# Nanobody substitutions at the interface with an HTH cro/C1-type protein

The target was an HTH cro/C1-type domain-containing protein from Actinomycetes.

Target sequence: MDTTDQYTQEEIPLSPKGIGTWVRKRRQTLSITQQELATSTNVSRQAIARLEKGSPDVRLSTALDAIQALRGQGNGA

Starting nanobody, numbered sequentially along the chain: QVKLEESGGGLVQAGRSLRLSCAASEHIDSLFRIGWFRQAPGKERESVAVIIESTKNPSYADSVKGRFTISRDNAKKTLYLQMNSLKPEDTAVYYCAAQRSSYNGDLSWGQGTQVTVSS

Predicted structure:
């Protein structure tokens, strides 16, 4: 039984660990490297790594930009 | 499924330039992610230059940053890769690949175009 499939859907648990796990799993499912995501969202690769580990000191903007990139819900494209 | 067709490959001397084109069956800005990938003999396929449409910042592999530029002409449904200052280690089959949506992770791949850089 693999509960990680829940993280590939629409729901993102609202905790640092939940967000981090969702970002890592979604990125891996889409075959996007940490470096690609970091460059695309204008942060360091280390910032993405900390986000994926669930670090509570990650900037909210970093978390939201990564989520938006991986969901593809851009504003005003 | 997005249909993709690469062109523009060939044999070129080191230090010279080459421009690759990828004709897509859809407008480029309607795709979640599109980019250029390459596979050198004996190596795994790697990303070269990629656009995630929602972010507006291209991503480049470190080995090509400053030398390669990805661009698009949305009206012509065409993605480009300008490759300057080519090196023998850039020798590879270059692929265009795209993901239509973030809900389905499947990449659609072109057939590839060979780029060979001679010393």
């Amino acid at each position: 039984m693999d509960t990680t499939d829940q993280y590939t859907q629409e729901e993102i648990p609202l905790s640092p660990k939940g967000i981090g796990t969702w970002v890592r799993k979604r990125r891996q499912t889409l075959s996007i490297t940490q470096q690609e995501l970091a460059t695309s969202t204008n942060v360091s690769r280390q910032a993405i790594a900390r986000l994926e580990k669930g670090s509570p000191d990650v900037r909210l903007s970093t978390a939201l930009d990564a989520i938006q990139a991986l969901r593809g819900q851009g504003n005003g494209a | 499924q997005v249909k993709l067709e690469e062109s523009g490959g060939g044999l070129v001397q080191a230090g010279r330039s080459l421009r690759l084109s990828c004709a897509a069956s859809e407008h480029i800005d309607s795709l979640f992610r599109i980019g250029w990938f390459r596979q050198a003999p004996g190596k795994e396929r790697e990303s070269v230059a990629v656009i995630i449409e929602s972010t507006k910042n291209p991503s480049y592999a470190d080995s090509v940053k400053g030398r390669f530029t990805i661009s698009r002409d949305n009206a012509k449904k065409t993605l480009y890769l300008q490759m300057n200052s080519l090196k023998p280690e850039d020798t590879a089959v270059y692929y265009c690949a795209a993901q239509r949506s973030s809900y389905n992770g499947d990449l659609s791949w072109g057939q590839g175009t060979q780029v060979t850089v001679s010393s």

All structures and binding outcomes described here were computed, and none was measured.

## CDR2, CDR3 and the target helix around Glu36

The first design carried asparagine in place of Ser59 and glutamate in place of Tyr103. In CDR2, Ser59 had rested against target Glu36, while Tyr103 in CDR3 had only grazed target Arg26. The binder's predicted grip was tightened, and this design became the running best. Asn59 kept the Glu36 contact and added packing and a hydrogen bond with target Thr39, whereas Glu103 remained marginal. The longer reach of asparagine may have helped, but the two substitutions were not tested separately.

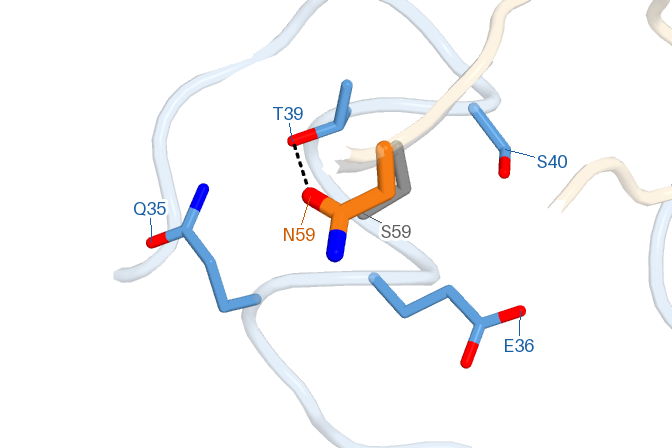
Asparagine (orange) in place of Ser59 (gray), with target Gln35, Glu36, Thr39 and Ser40 in blue. Throughout, dashed lines are the polar contacts of just the one model drawn; the description keeps to bonds found in a majority of the models.

The next design had glycine in place of Ile52, which had lightly touched target Ile32, Glu36, Ser40 and Ala69. The predicted effect was much weaker binding, and the complex could not be modelled reliably. Despite its light contacts, isoleucine may have filled space or supported CDR2 in a way that flexible glycine could not.

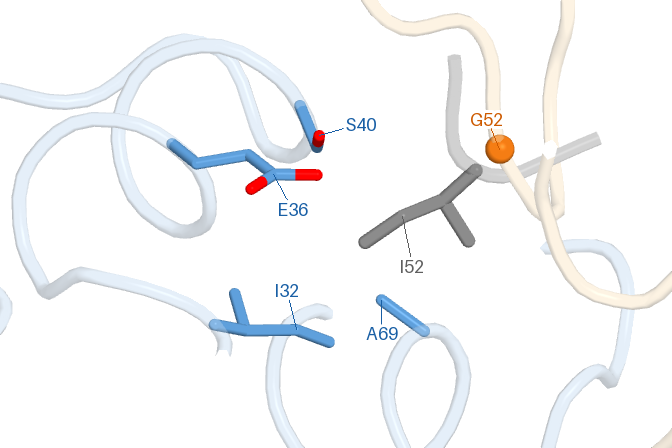
Glycine in place of Ile52, overlaid on the earlier pose beside target Ile32, Glu36, Ser40 and Ala69.

Arginine was tried in place of Val50, which had packed against target Glu36. When it was introduced into the running best, predicted binding was greatly weakened, and no dependable binding mode emerged. Arginine can pair with glutamate, but a site suited to compact valine probably lacked room for it.

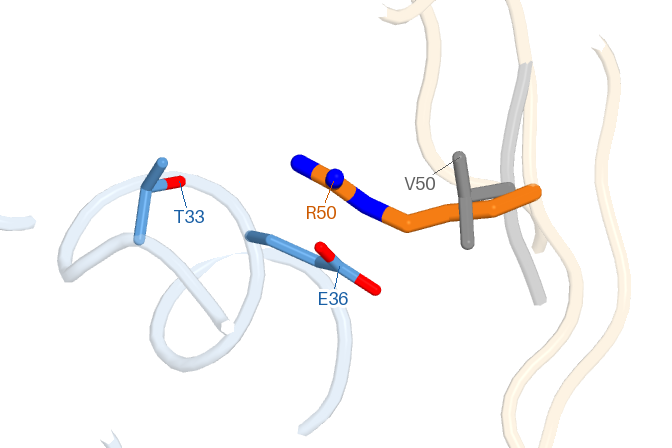
Arginine in place of Val50, overlaid on the earlier pose beside target Thr33 and Glu36.

Leucine was put in place of Asn57, which had lain against target Ser40 and hydrogen-bonded to its backbone. Following this substitution, the binder was expected to bind far less tightly, and its placement became uncertain. Leucine is similar in size but has no amide, suggesting that the position needed a hydrogen-bonding group.

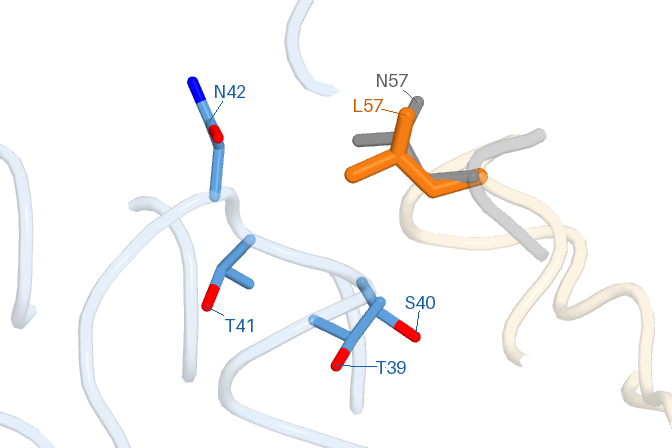
Leucine in place of Asn57, overlaid on the earlier pose beside target Thr39, Ser40, Thr41 and Asn42.

The binder was then altered by serine in place of Asn59 and lysine in place of Gln99. Asn59 had engaged target Glu36 and Thr39, and Gln99 had hydrogen-bonded to the backbone of target Leu30. The modelled grip was loosened sharply, leaving no trustworthy structure. Two hydrogen bonds may have been lost, although the share of each substitution was unknown.

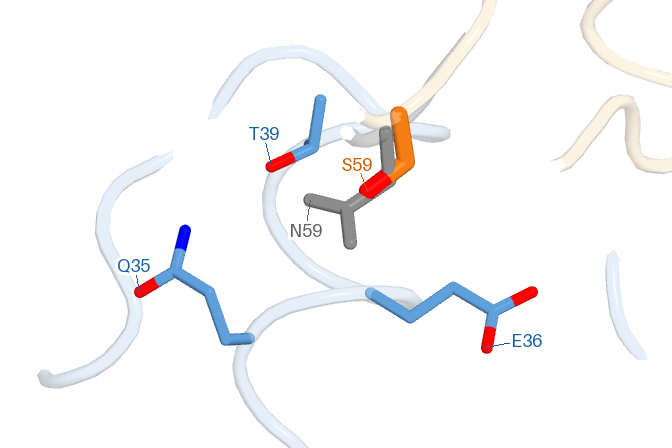
Serine in place of Asn59, overlaid on the earlier pose beside target Gln35, Glu36 and Thr39.

Threonine was tested in place of Glu53, a CDR2 residue with no consistent target contact. The predicted effect was stronger binding, and the substitution joined Asn59 and Glu103 in the running best. Thr53 made no consistent contact either. Elsewhere, binder Asn57 moved its packing and hydrogen bond from target Ser40 to Thr39, and binder Glu103 settled against target Thr8. A change in loop shape or the removal of a negative charge could have contributed, but no direct contact explained the gain.

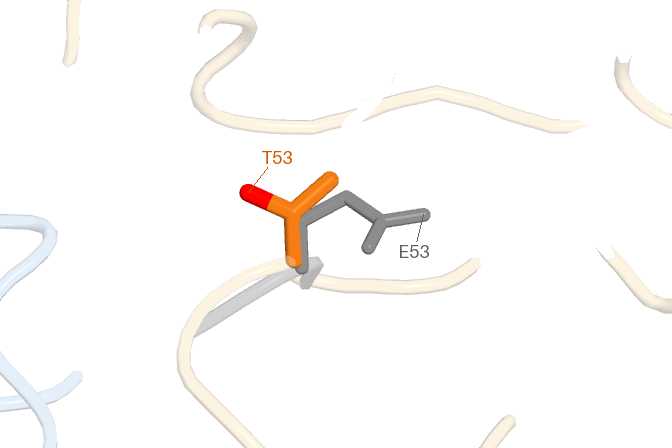
Threonine in place of Glu53, with no target residue near enough to be drawn.

## CDR1, CDR3 and the target surface around Leu30

One design combined leucine in place of Phe32 with lysine in place of Arg33, both in CDR1. Phe32 had nestled among target Leu30, Ile32, Leu70 and Gly72. Arg33 had touched target Ile32, hydrogen-bonded to the backbone of target Leu30 and formed a salt bridge with target Glu36. When the pair was introduced, predicted binding was severely weakened. Leu32 retained only the Leu30 contact, and Lys33 scarcely reached the target. Binder Ile52 packed more closely, but binder Val50 and Ser102 lost contacts. Preserving hydrophobicity and charge was apparently insufficient when both side-chain shapes changed.

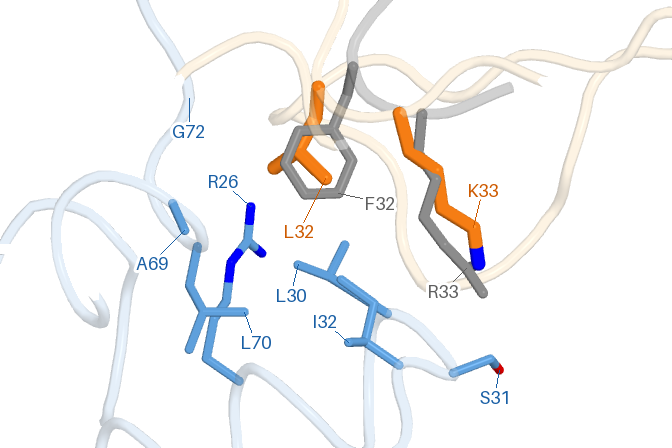
Leucine in place of Phe32 and lysine in place of Arg33, with target residues including Leu30, Ile32, Leu70 and Gly72.

In CDR3, methionine was put in place of Ser101 and histidine in place of Glu103. Ser101 had brushed target Leu30, and Glu103 had lain against target Tyr7 and Thr8. Following these substitutions, the binder was expected to bind less tightly. Met101 reached target Asp5 and Arg71, His103 kept only Tyr7, and CDR2 gained contacts. However, binder Arg33 and Ser102 lost their hydrogen bonds to the backbones of target Leu30 and Arg71. The new packing may have come at the cost of more useful interactions.

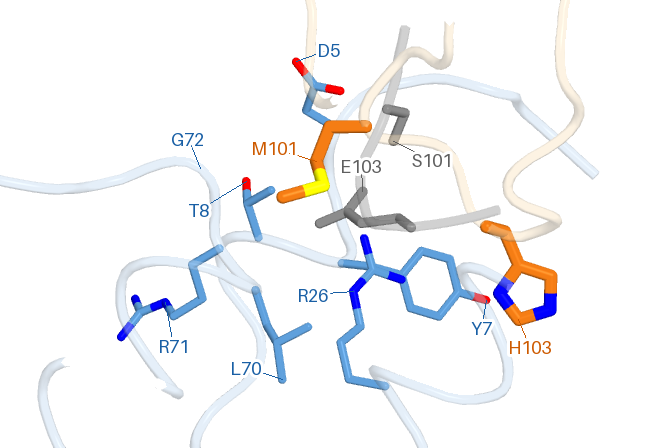
Methionine in place of Ser101 and histidine in place of Glu103, with the old binder overlaid on the new pose near target Asp5, Tyr7, Thr8 and Arg71.

The binder was next altered by tyrosine in place of Phe32, whose ring had contacted target Leu30, Ile32, Leu70 and Gly72. Its predicted grip was thereby greatly loosened, and it could not be placed with confidence. Tyrosine adds only a hydroxyl, which probably found neither space nor a hydrogen-bond partner in this nonpolar patch.

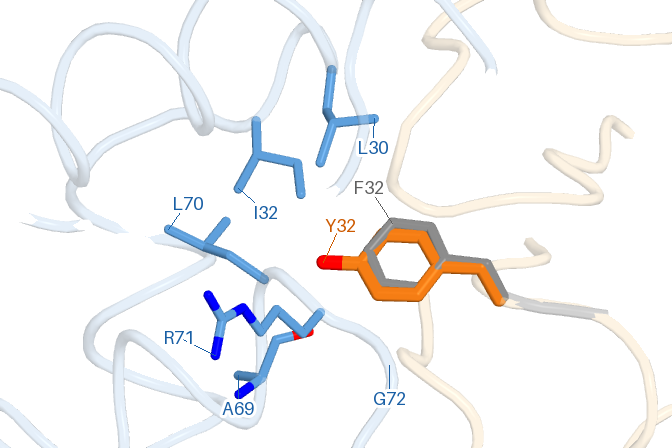
Tyrosine in place of Phe32, overlaid on the earlier pose among target residues including Leu30, Ile32, Leu70 and Gly72.

Isoleucine was tried in place of Asn104, which had made only glancing contact with target Leu30. The expected effect was weaker binding. Ile104 remained just as peripheral, while binder Asn57 and Asn59 gained contacts and binder Val50 lost its packing against target Glu36. These mixed changes did not clearly explain the result.

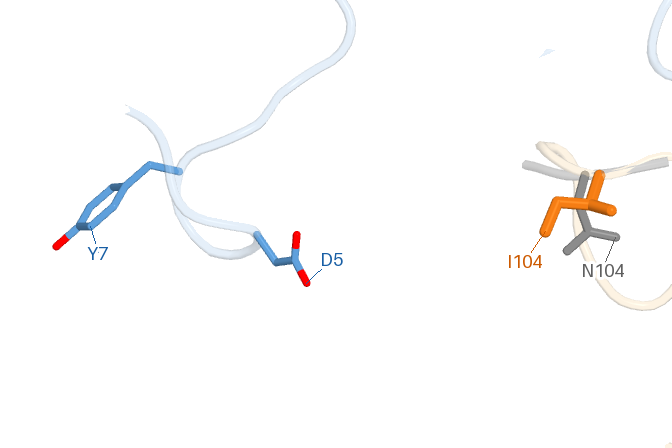
Isoleucine in place of Asn104, with target Asp5 and Tyr7.

Another design carried threonine in place of Arg33, the residue linking target Leu30, Ile32 and Glu36. When it was introduced into the running best, computed binding was greatly weakened, with no reliable arrangement of the two proteins. Short, neutral threonine could not supply the salt bridge and presumably fell short of the target backbone.

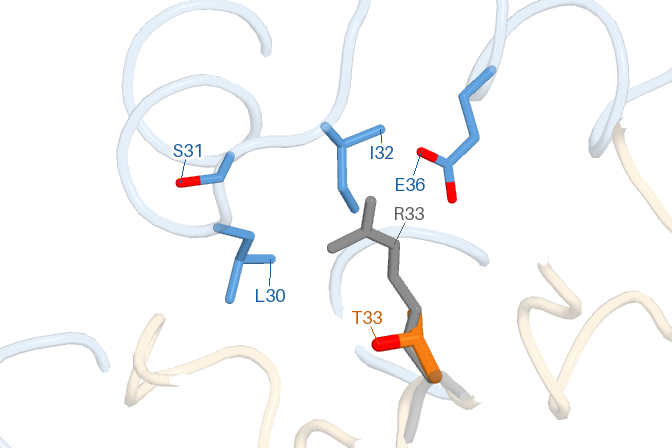
Threonine in place of Arg33, overlaid on the earlier pose beside target Leu30, Ser31, Ile32 and Glu36.

Lysine in place of Arg33 was then paired with asparagine in place of Lys56. Arg33 had engaged target Leu30, Ile32 and Glu36, whereas Lys56 had only skimmed target Asn75 and Ala77. Following both substitutions, the binder was predicted to bind far less tightly. Lys33 kept the salt bridge but lost the hydrogen bond and packing, and Asn56 had no lasting contact. This suggested that charge alone could not replace arginine's broad guanidinium group, although an effect of Asn56 was not excluded.

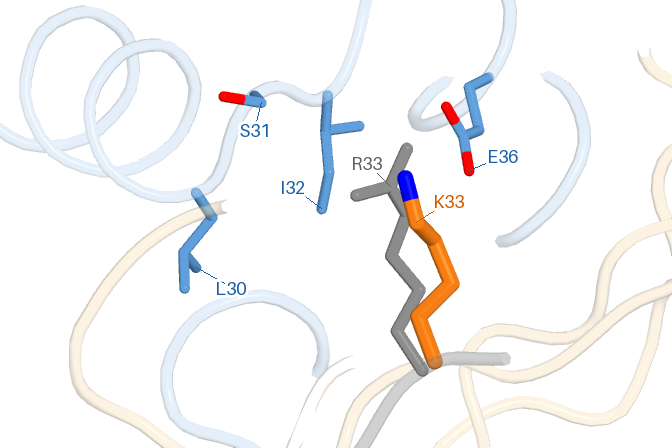
Lysine in place of Arg33, with target Leu30, Ser31, Ile32 and Glu36.

The binder was also altered by serine in place of Arg33, the partner of those same three target residues. Its modelled grip was loosened severely, and no convincing complex was obtained. Like threonine, serine probably lacked both the reach and the charge for this site.

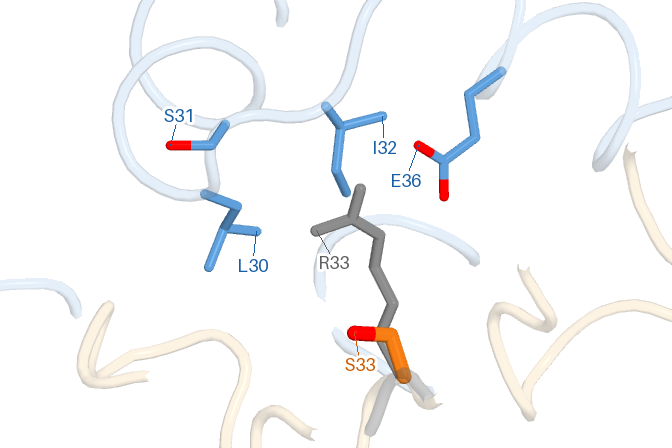
Serine in place of Arg33, overlaid on the earlier pose beside target Leu30, Ser31, Ile32 and Glu36.

## The CDR2 and CDR3 flanks of the interface

Glutamine in place of Asn57 was combined with tyrosine in place of Ser102. Asn57 had packed against target Thr39 and hydrogen-bonded to its backbone. Ser102 had bonded through its own backbone to target Arg26, and had both touched target Arg71 and bonded to that residue's backbone. The computed effect was much weaker binding. Gln57 lay against target Thr39 and Ser40, and Tyr102 against target Asn75, but neither formed a hydrogen bond. The larger side chains may have disrupted closely spaced polar contacts, though neither was tested alone.

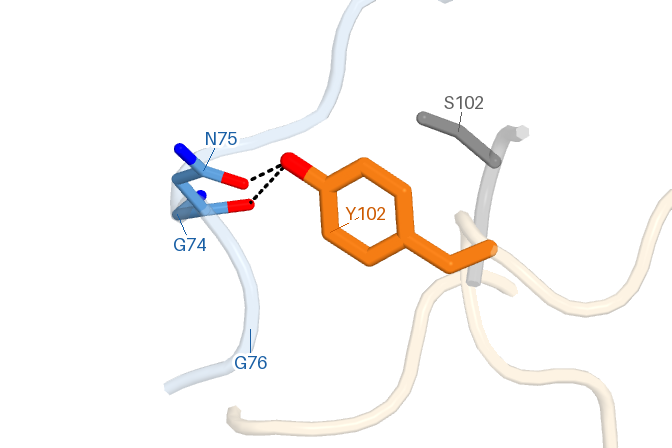
Tyrosine in place of Ser102, with the old binder overlaid on the new pose near target Gly74, Asn75 and Gly76.

Lysine was put in place of Glu103, reversing the charge of a residue that had rested on target Tyr7 and Thr8. When it was introduced, predicted binding was left essentially unchanged, and the running best kept glutamate. Lys103 only grazed target Arg26, while binder Lys56 gained contact with target Ala77. Position 103 therefore appeared tolerant, which indirectly suggested a larger role for Asn59 in the first design.

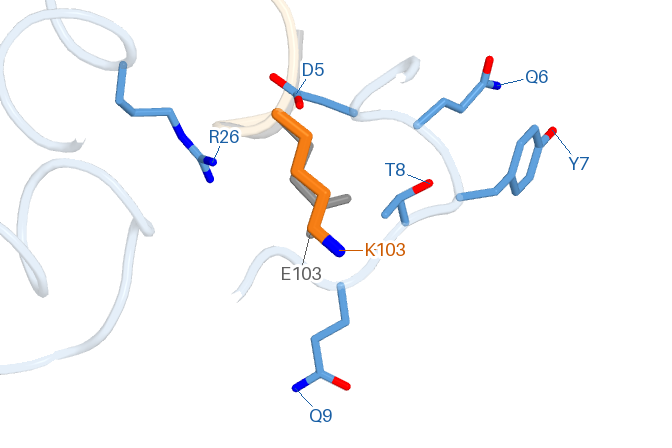
Lysine in place of Glu103, with target residues including Asp5, Tyr7, Thr8 and Arg26.

A further design had serine in place of Lys56 and arginine in place of Gly105. Both original residues had made faint contacts, Lys56 with target Asn75 and Ala77, and Gly105 with target Thr29 and Leu30. Following these substitutions, the binder was expected to hold the target less tightly. Ser56 had no stable contact, and Arg105 just brushed target Thr29. The contacts offered little explanation, although losing glycine may have restricted the shape of CDR3.

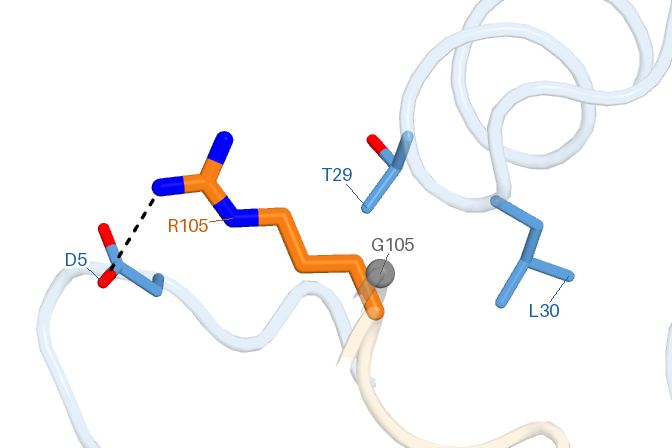
Arginine in place of Gly105, with target Asp5, Thr29 and Leu30.

The binder was altered by glycine in place of Asn57, which had been hydrogen-bonded to the backbone of target Thr39. Its predicted grip became much looser. Gly57 hardly touched target Thr39 and Ser40, and binder Glu103 lost contact with target Thr8. Removal of the amide and its packing was the probable cause, perhaps together with greater loop flexibility.

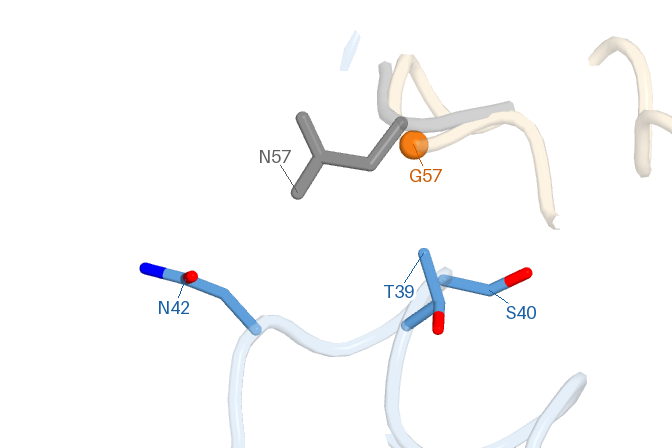
Glycine in place of Asn57, with target Thr39, Ser40 and Asn42.

Tyrosine in place of Ser54 was tested with arginine in place of Asn104. Ser54 had sat against target Gly72 and Gln73, and Asn104 had skimmed target Leu30. The predicted effect was far weaker binding. Tyr54 kept both contacts and added a hydrogen bond to the backbone of target Gln73, while Arg104 stayed peripheral. However, binder Phe32 lost target Leu70 and Gly72, and binder Arg33 lost its bond to target Leu30. One or both bulky residues may have pushed CDR1 out of position.

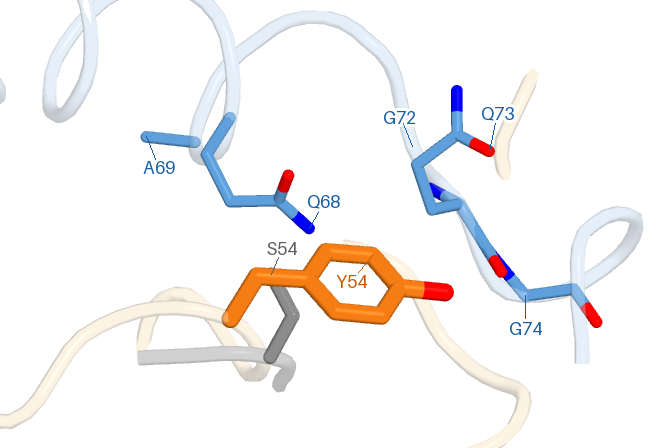
Tyrosine in place of Ser54, with target Gln68, Ala69, Gly72, Gln73 and Gly74.

Aspartate was tried in place of Asn57, the packing and hydrogen-bond partner of target Thr39. When it was introduced into the running best, predicted binding was weakened. Asp57 kept the packing but lost the bond, probably because a carboxylate cannot donate a hydrogen to a backbone carbonyl. Its polarity and close resemblance to asparagine may explain why it cost less than leucine or glycine.

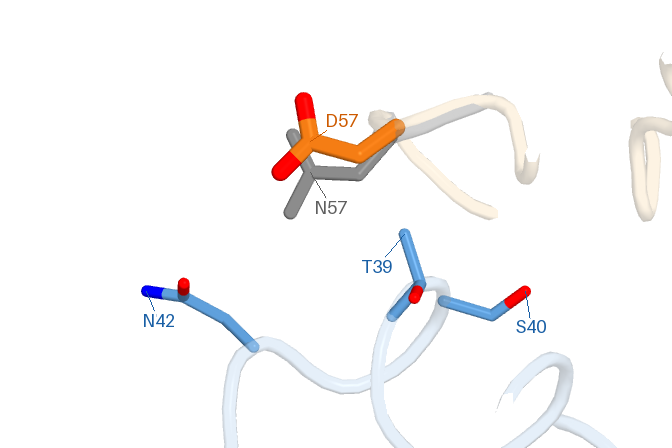
Aspartate in place of Asn57, with target Thr39, Ser40 and Asn42.

## The interface as a whole

The best design overall carried threonine in place of Glu53, asparagine in place of Ser59 and glutamate in place of Tyr103. It was predicted to bind far better than the starting nanobody, and its interface was modelled with confidence.

Final sequence: QVKLEESGGGLVQAGRSLRLSCAASEHIDSLFRIGWFRQAPGKERESVAVIITSTKNPNYADSVKGRFTISRDNAKKTLYLQMNSLKPEDTAVYYCAAQRSSENGDLSWGQGTQVTVSS

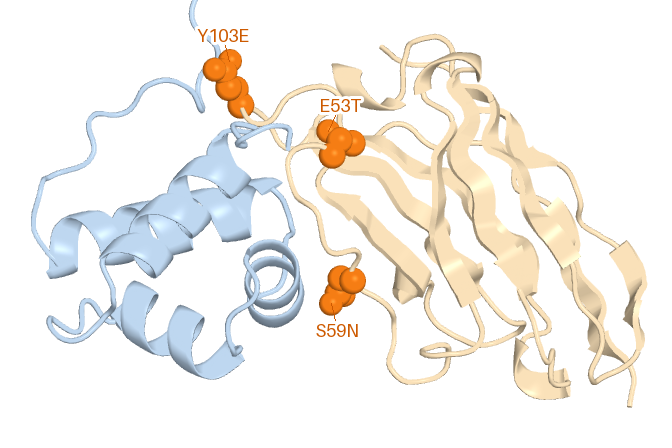
The final complex, with the target in pale blue, the binder in pale orange and the side chains that differ from the start as orange spheres.

The predictions favored a binder anchored by CDR1. Position 32 called for phenylalanine against the hydrophobic patch of target Leu30, Ile32 and Leu70. Position 33 called for arginine, which reached both target Glu36 and the backbone of target Leu30.

In CDR2, the predictions favored compact valine at 50, hydrophobic isoleucine at 52, threonine over glutamate at 53, and asparagine at 57 and probably 59 for hydrogen bonds to target Thr39. Small residues at binder positions 54 and 102 and glutamine at 99 also appeared preferable, although these were changed only in paired substitutions. Binder Thr55 packed against target Ser40 and Ala69 but was never varied, and binder position 103 accepted either charge.

The predictions argued against a ring hydroxyl at binder position 32, short neutral residues at 33, arginine at 50, glycine at 52, loss of the amide at 57 and isoleucine at 104. They also disfavored designs that gained contacts on the flanks while disturbing those of binder Phe32 and Arg33.